# Mutational analysis of a minibinder against a staphylococcal kanamycin nucleotidyltransferase domain protein

The target was a kanamycin nucleotidyltransferase C-terminal domain-containing protein from *Staphylococcus*.

Target sequence: QFFSILPIYDSGGYLEKVYQTAKSVEAQTFHDAICALIVEELFEYAGKWRNIRVQGPTTFLPSLPVQVAMAGAMLIGLHHRICYTTSASVLTEAVKQADLPSGYGHLCQFVMSGQLSDSDKLLESLEHFWNGIQEWTERHGYIVDVSKRIPF

Starting binder: MKISFWADFLLKFEIKQIAKVLNDEERDDFKRFVRRMSDDDVIEKLRKMIEFVEKLLKKVKDPERRERIEKLLDQLISLLEYFSEASSS

The two are predicted to dock like this:
């Protein structure tokens, strides 16, 4: 009978409005978290490697590319709202996702292979990834607080 | 079965958002509250943060502060529902 079908179709539109409002809150929450991740984490890391360029390669910390690759995986995971399987598989799963920021795969190749001693190549890879993030955030409409980005 | 790598970041993000709507005395209380839940999992932390924010909302009179706190509460509930669905089997 039509009565048992009516709740499914929601002829008054009330359940659809509640559902769309809840989905809007969820989307905005993840959007704001992504914007905060970019400003509070990735900008901080970018500041660190750009200081190395000013002060010279002898101040390079091999842990920095690892930290940036993991922050990138966090960004990708928030964007796709996916849960990685284990902490050990995070980077291998992240590089398989669709629509990666340019340069992420290359950075992760350095990190996962342990090739962390060539600071010039790693700085180039980090800068490539940072430019990729900027293009990627613009394409997806992630709005960051400009007052926290400039000038360092 | 899947583990949310970014759950710790989301929790830190929400903790910072709550701290931004607190006065100095409330912020000191909140810092102690955060330390007490350090061993809790993601879902339990979210439930406790919701309780904290609900108690705060009962005390705050200023309409502008109330609106900000209500938005935070909506965000926390949305995250709790998300993680609850992701962990169910």
């Amino acid at each position: 009978q039509f009565f048992s079908i009516l709740p499914i179709y929601d002829s008054g539109g009330y359940l659809e409005k509640v559902y769309q409002t809840a989905k809007s809150v969820e989307a905005q929450t993840f959007h704001d978290a992504i914007c905060a991740l970019i400003v509070e984490e990735l900008f901080e890391y970018a500041g660190k490697w750009r200081n190395i360029r000013v002060q010279g390669p002898t101040t390079f910390l091999p842990s920095l590319p690892v930290q940036v690759a993991m922050a990138g995986a966090m960004l990708i995971g928030l964007h796709h709202r996916i849960c990685y399987t284990t902490s050990a598989s995070v980077l291998t799963e992240a590089v398989k996702q669709a629509d990666l920021p340019s340069g992420y795969g290359h950075l992760c190749q350095f990190v996962m292979s342990g090739q962390l001693s060539d600071s010039d190549k790693l700085l180039e890879s980090l800068e490539h990834f940072w430019n990729g993030i900027q293009e990627w955030t613009e394409r997806h409409g992630y709005i960051v607080d400009v007052s926290k980005r400039i000038p360092f | 079965m899947k583990i949310s790598f970014w759950a710790d970041f989301l929790l830190k993000f929400e903790i910072k958002q709550i701290a931004k709507v607190l006065n100095d005395e409330e912020r000191d209380d909140f810092k102690r509250f955060v330390r007490r839940m350090s061993d809790d999992d993601v879902i339990e932390k979210l439930r406790k943060m919701i309780e904290f924010v609900e108690k705060l909302l009962k005390k705050v009179k200023d309409p502008e502060r109330r609106e900000r706190i209500e938005k935070l509460l909506d965000q926390l509930i949305s995250l709790l529902e998300y993680f609850s669905e992701a962990s169910s089997s």

Every structure and every effect on binding described here was computed rather than measured.

## 1. Positions 6, 78 and 79

The first variant changed binder Trp6 to Phe, Ser78 to Asn and Leu79 to Phe. Trp6 had packed against target Phe30, Met74, Leu78 and Ile82 and hydrogen-bonded to the Ile82 backbone. Ser78 had touched target Glu26, and Leu79 target Thr29 and Phe30. The predicted result was a loss of binding. No reliable pose emerged to distinguish the three effects, and the starting design remained the parent.

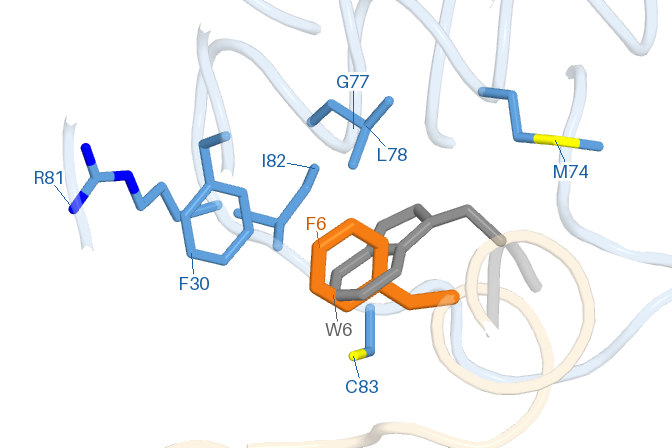
Trp6 to Phe near target Phe30, Met74 and Leu78, with the old side chain gray, the new one orange and target residues blue. Each close-up shows one of several predicted models, with close polar atoms joined by dashes; the text follows the consensus of the predictions, so the two can differ.

## 2. Positions 3, 4 and 9

Binder Ile3 was changed to Ser, Ser4 to Asn and Phe9 to Leu. The first two, both loop residues, had lain by target Cys83, while Phe9 in helix 1 had contacted target Leu37, Glu41, Met74 and Leu78. With these mutations, the design became a far weaker predicted binder and could not be placed with confidence. Shrinking the well-packed ring was a plausible, though unisolated, cause.

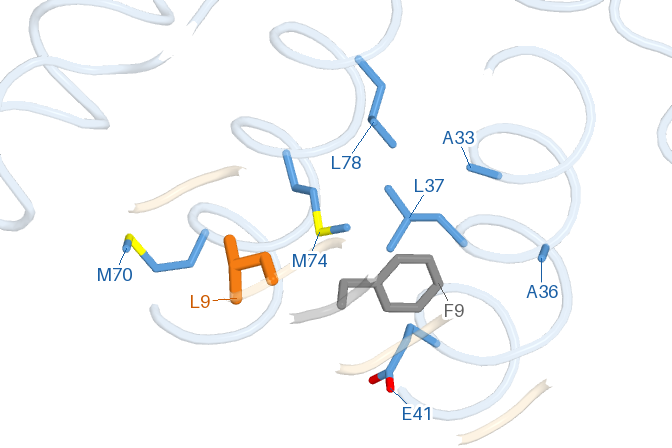
Phe9 to Leu near target Leu37, Glu41, Met74 and Leu78.

## 3. Position 9

Binder Phe9, on that largely hydrophobic patch, was next changed alone to Gln. The model suggested that this hindered recognition of the target, and it offered no dependable pose. A polar amide was probably a poor partner for leucine and methionine side chains.

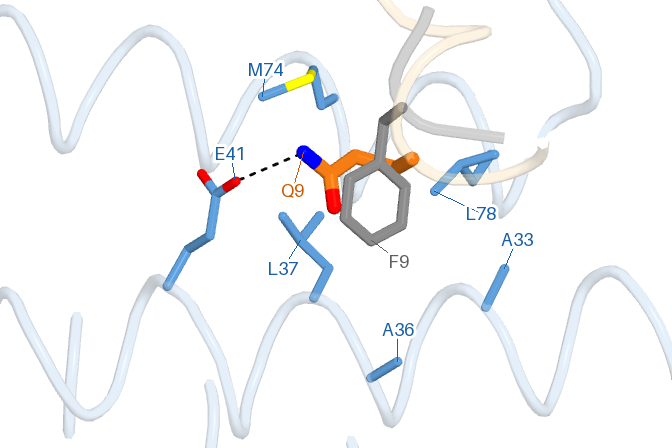
Phe9 to Gln near target Leu37, Met74 and Leu78.

## 4. Position 9

Binder Phe9 to Ser replaced the same ring with a small polar side chain. The expected consequence was again a loss of binding, with the pose unresolved. Serine presumably could not cover the surface between target Leu37 and Met74.

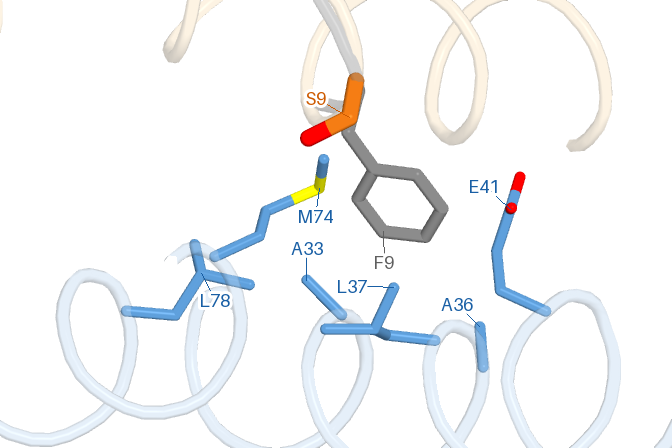
Phe9 to Ser, overlaid on the parent's pose, near target Leu37 and Met74.

## 5. Positions 9, 13 and 75

This variant combined binder Phe9 to Leu, Phe13 to His and Gln75 to Met. Phe13 had rested on target Asp32, Ala33 and Ala36, whereas Gln75 had only grazed target Val25, Thr29 and Asp32. Once these were introduced, predicted binding weakened and the placement became uncertain. The loss of either phenylalanine could have contributed.

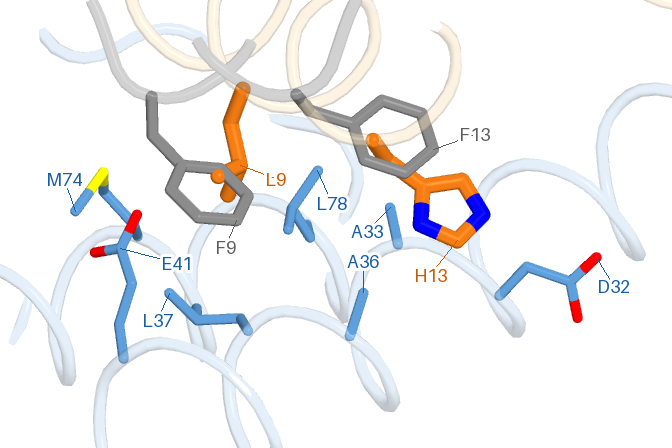
Phe9 to Leu and Phe13 to His near target Asp32, Ala33, Ala36 and Leu37.

## 6. Position 82

Binder Tyr82, in helix 4, was changed to Phe. It had packed against target Phe30 and Arg81 and hydrogen-bonded to the Arg81 backbone. The model suggested that the mutation greatly enhanced recognition, and this variant became the parent.

Phe82 kept both packing partners without the hydrogen bond, and binder Phe5 gained a contact with target Ala73. The hydroxyl may have cost more to bury than its bond repaid, although the contacts alone did not explain so large a gain.

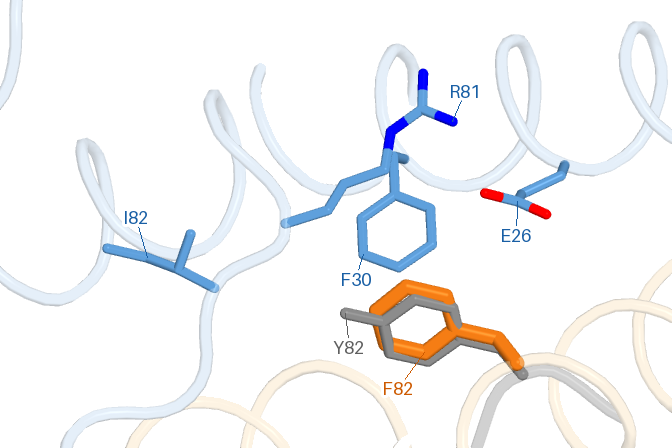
Tyr82 to Phe near target Phe30 and Arg81.

## 7. Position 3

Binder Ile3 was changed to Asn. In the new parent, it had formed a backbone-to-backbone hydrogen bond with target Tyr84 and packed against target Thr86 and Ser87. Essentially no change in binding was predicted, and the parent was retained.

Asn3 only brushed target Tyr84 and Thr85, but binder Trp6 gained a hydrogen bond to the target Gly77 backbone and binder Phe9 a contact with target Leu78. The loop contacts thus appeared dispensable, or their loss was offset.

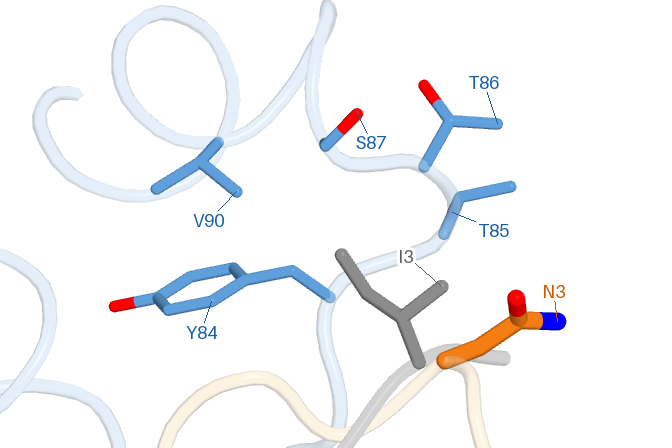
Ile3 to Asn near target Tyr84, Thr85, Thr86 and Ser87.

## 8. Positions 3, 10 and 13

Binder Ile3 was changed to Val, Leu10 to Asn and Phe13 to Trp. Ile3 had lain along target Tyr84, Thr86 and Ser87, Leu10 against target Phe30, and Phe13 over target Asp32, Ala33 and Ala36. The design became a much weaker predicted binder, with no credible pose. Since position 3 had tolerated a more drastic change, the polar Asn10 and bulky Trp13 were the likelier causes.

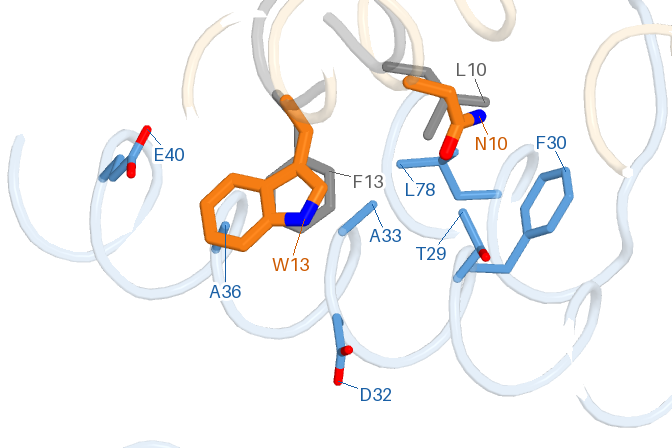
Leu10 to Asn and Phe13 to Trp, overlaid on the parent's pose, near target Phe30, Ala33 and Ala36.

## 9. Positions 13, 14 and 85

Binder Phe13 to Trp was here joined by Glu14 to Pro and Glu85 to Arg. Phe13 had covered target Asp32, Ala33 and Ala36, Glu14 had skimmed target Thr29, and Glu85 had made no lasting contact. The model suggested that the combination hindered recognition.

The pose shifted, moving Trp13 onto target Thr29, Asp32 and Ala33 and leaving Pro14 without a steady partner. Binder Arg85 and Lys20 formed salt bridges with target Glu26 and Glu40, respectively, but binder Phe5 lost target Ala73, Met74 and Tyr84. The larger ring or a proline-distorted helix may have displaced packing that the new salt bridges could not replace.

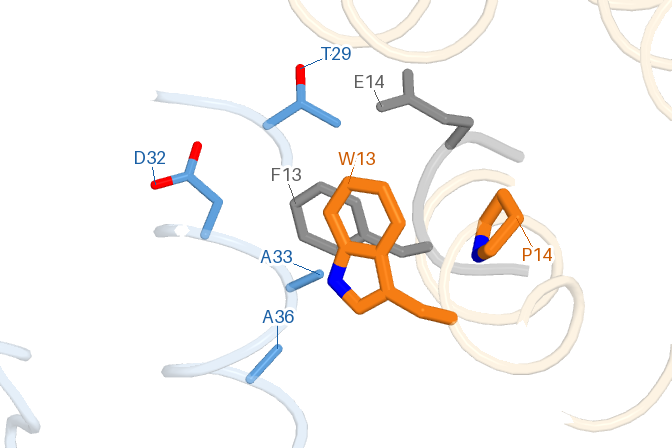
Phe13 to Trp and Glu14 to Pro near target Thr29, Asp32 and Ala33.

## 10. Positions 6, 47 and 86

Binder Trp6 was changed to Ile, Arg47 to Lys and Ala86 to Lys. Only Trp6 had steadily engaged the target, at Phe30, Met74, Gly77, Leu78, Arg81 and Ile82, with a hydrogen bond to the Ile82 backbone. The predicted result was an improvement in binding, and all three mutations passed into the new parent.

Ile6 lacked that bond and packed against target Met74, Gly77, Leu78 and Cys83. Lys86 lightly touched target Arg81 and Cys83, while Lys47 made no stable contact. Binder Phe83 now reached target Cys83, and binder Phe9 exchanged target Ala36 for Leu78. A smaller residue at position 6 may have let its neighbors settle closer, though its contribution was not isolated.

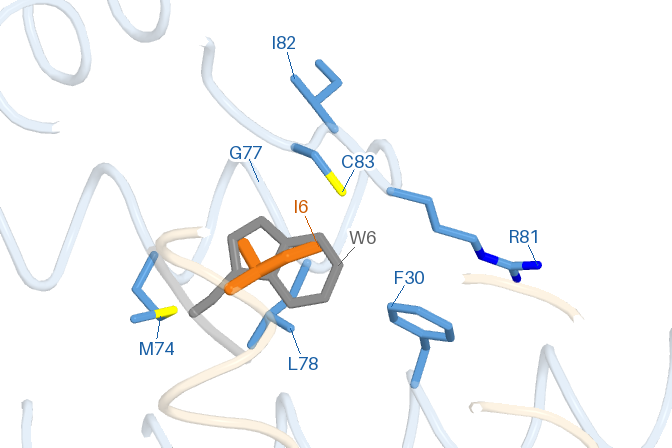
Trp6 to Ile near target Met74, Gly77, Leu78 and Cys83.

## 11. Positions 5, 79 and 86

Binder Phe5 was changed to Leu, Leu79 to Glu and Lys86 to Val. Phe5 had spanned target Met70, Ala73, Met74, Tyr84 and Val90, Leu79 had met target Thr29 and Phe30, and Lys86 had lain at the rim. With these mutations, the design became a weaker predicted binder.

Leu5 retained only target Ala73 and Met74, Glu79 only Thr29, and Val86 a faint touch on Cys83. Reduced hydrophobic coverage at two sites probably accounted for the decline.

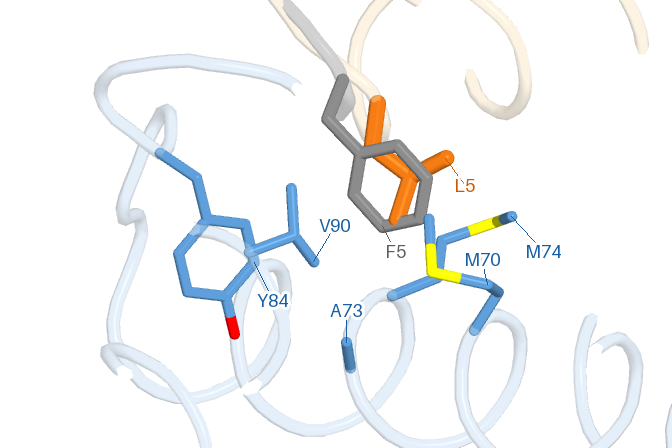
Phe5 to Leu near target Met70, Ala73, Met74, Tyr84 and Val90.

## 12. Position 10

Binder Leu10, which had packed against target Phe30 and Leu78, was changed to Ala. The model suggested that this impaired recognition. Ala10 held no steady contact, and a new one between binder Ile6 and target Arg81 did not compensate. A methyl group was apparently too short to reach the hydrophobic surface.

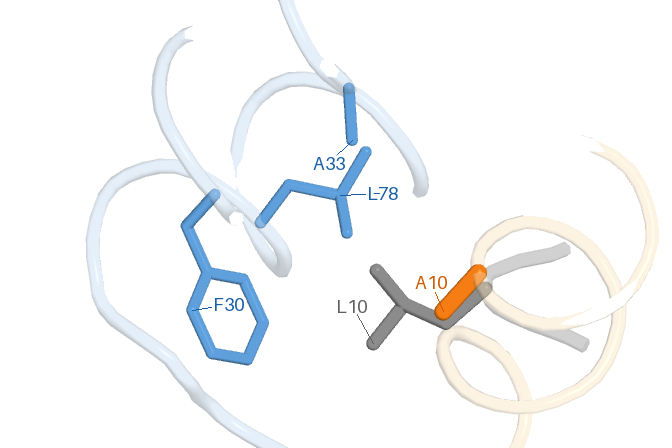
Leu10 to Ala near target Phe30 and Leu78.

## 13. Position 82

Binder Phe82, lying against target Phe30 and Arg81, was changed to Ala. A large loss of binding was predicted. Ala82 merely grazed target Glu26, and both Ile6 and Phe83 of the binder lost target Cys83, although binder Ser78 gained target Val25. The ring therefore seemed to support neighboring contacts as well as its own.

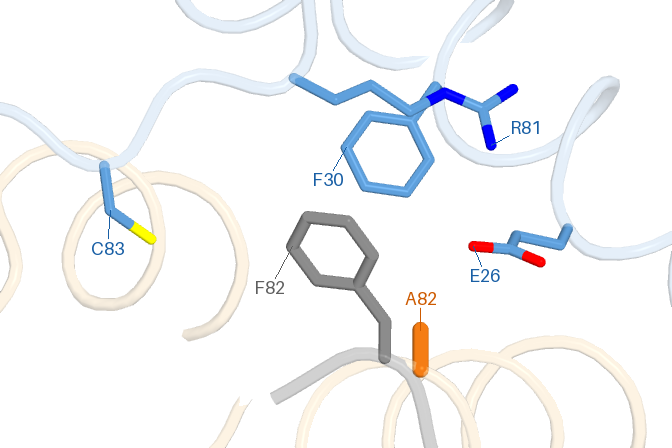
Phe82 to Ala near target Glu26, Phe30 and Arg81.

## 14. Positions 5, 6 and 78

Binder Phe5 was changed to Met, Ile6 to Pro and Ser78 to Val. Phe5 and Ile6 had covered adjoining patches around target Met74, and Ser78 had hydrogen-bonded to the target Glu26 backbone. Once these were introduced, the expected affinity fell.

Met5 reached only target Met70 and Met74, and Pro6 sat on target Gly77, Leu78 and Tyr84. Val78 traded the hydrogen bond for packing on target Ala22, Val25 and Glu26. Thinner packing at position 5, the lost bond or proline's constraint on helix 1 could each have been responsible.

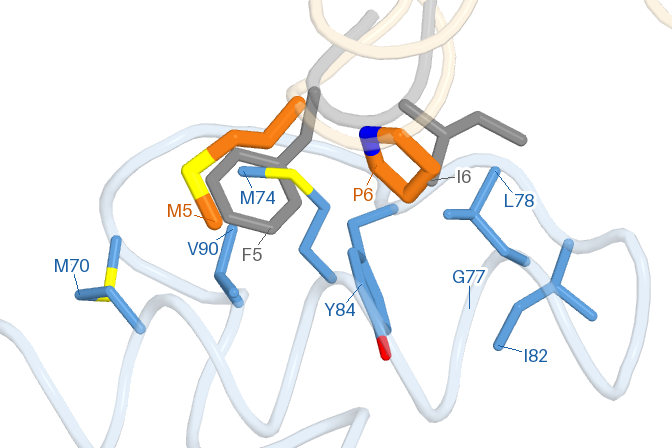
Phe5 to Met and Ile6 to Pro near target Met70, Met74, Leu78 and Tyr84.

## 15. Positions 6, 9 and 47

Binder Ile6 was changed to Trp, Phe9 to Tyr and Lys47 to Glu. Ile6 had contacted target Met74, Gly77, Leu78 and Cys83, and Phe9 target Ala33, Leu37, Met74 and Leu78, while Lys47 had no steady partner. The model suggested that the mutations hindered recognition.

Trp6 recovered its broad packing and its bond to the target Ile82 backbone, and Tyr9 added hydrogen bonds to the backbone of target Ala33 and Leu37. Glu47 remained unengaged, and binder Phe83 lost target Cys83. Crowding or the cost of burying polar groups may have outweighed the added bonds.

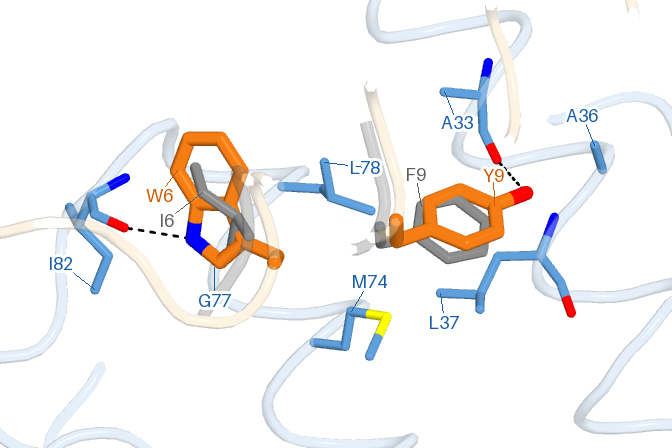
Ile6 to Trp and Phe9 to Tyr near target Ala33, Leu37, Met74 and Ile82.

## What the predictions favored

The best design was variant 10, which carried Trp6 to Ile, Arg47 to Lys, Tyr82 to Phe and Ala86 to Lys. Its interface was modelled with confidence, and it was predicted to bind far better than the starting design.

Final binder: MKISFIADFLLKFEIKQIAKVLNDEERDDFKRFVRRMSDDDVIEKLKKMIEFVEKLLKKVKDPERRERIEKLLDQLISLLEFFSEKSSS

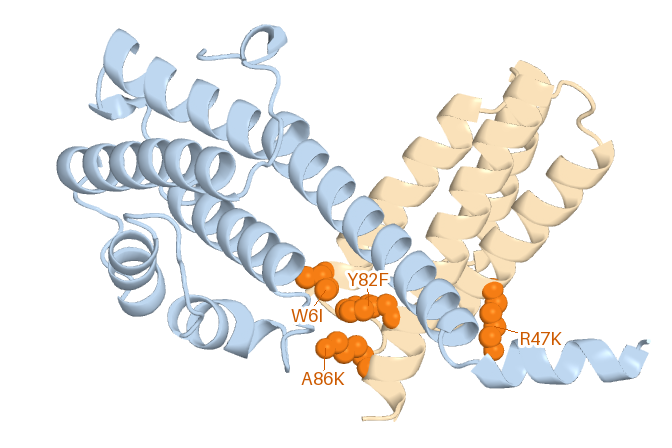
The final complex, with the target pale blue, the binder pale orange and the side chains that differ from the start as orange spheres.

The predictions favored a largely hydrophobic face on binder helices 1 and 4, covering target Phe30, Met74 and Leu78. Single mutations gave the firmest evidence, supporting phenylalanine at binder positions 82 and 9 and a nonpolar residue of leucine's reach at position 10. Combined mutations more tentatively supported Phe5, Ile6, Phe13 and Leu79 in the binder. At the margins, binder Ser78 bonded to the target Glu26 backbone and binder Lys16 paired with target Glu40, although neither was tested alone, while position 3 tolerated a polar residue.

The predictions disfavored truncating the central side chains or making them polar, and both variants with proline in helix 1 fared worse. Extra hydrogen bonds and salt bridges were no reliable guide to improvement, and close nonpolar packing appeared to matter more for this target.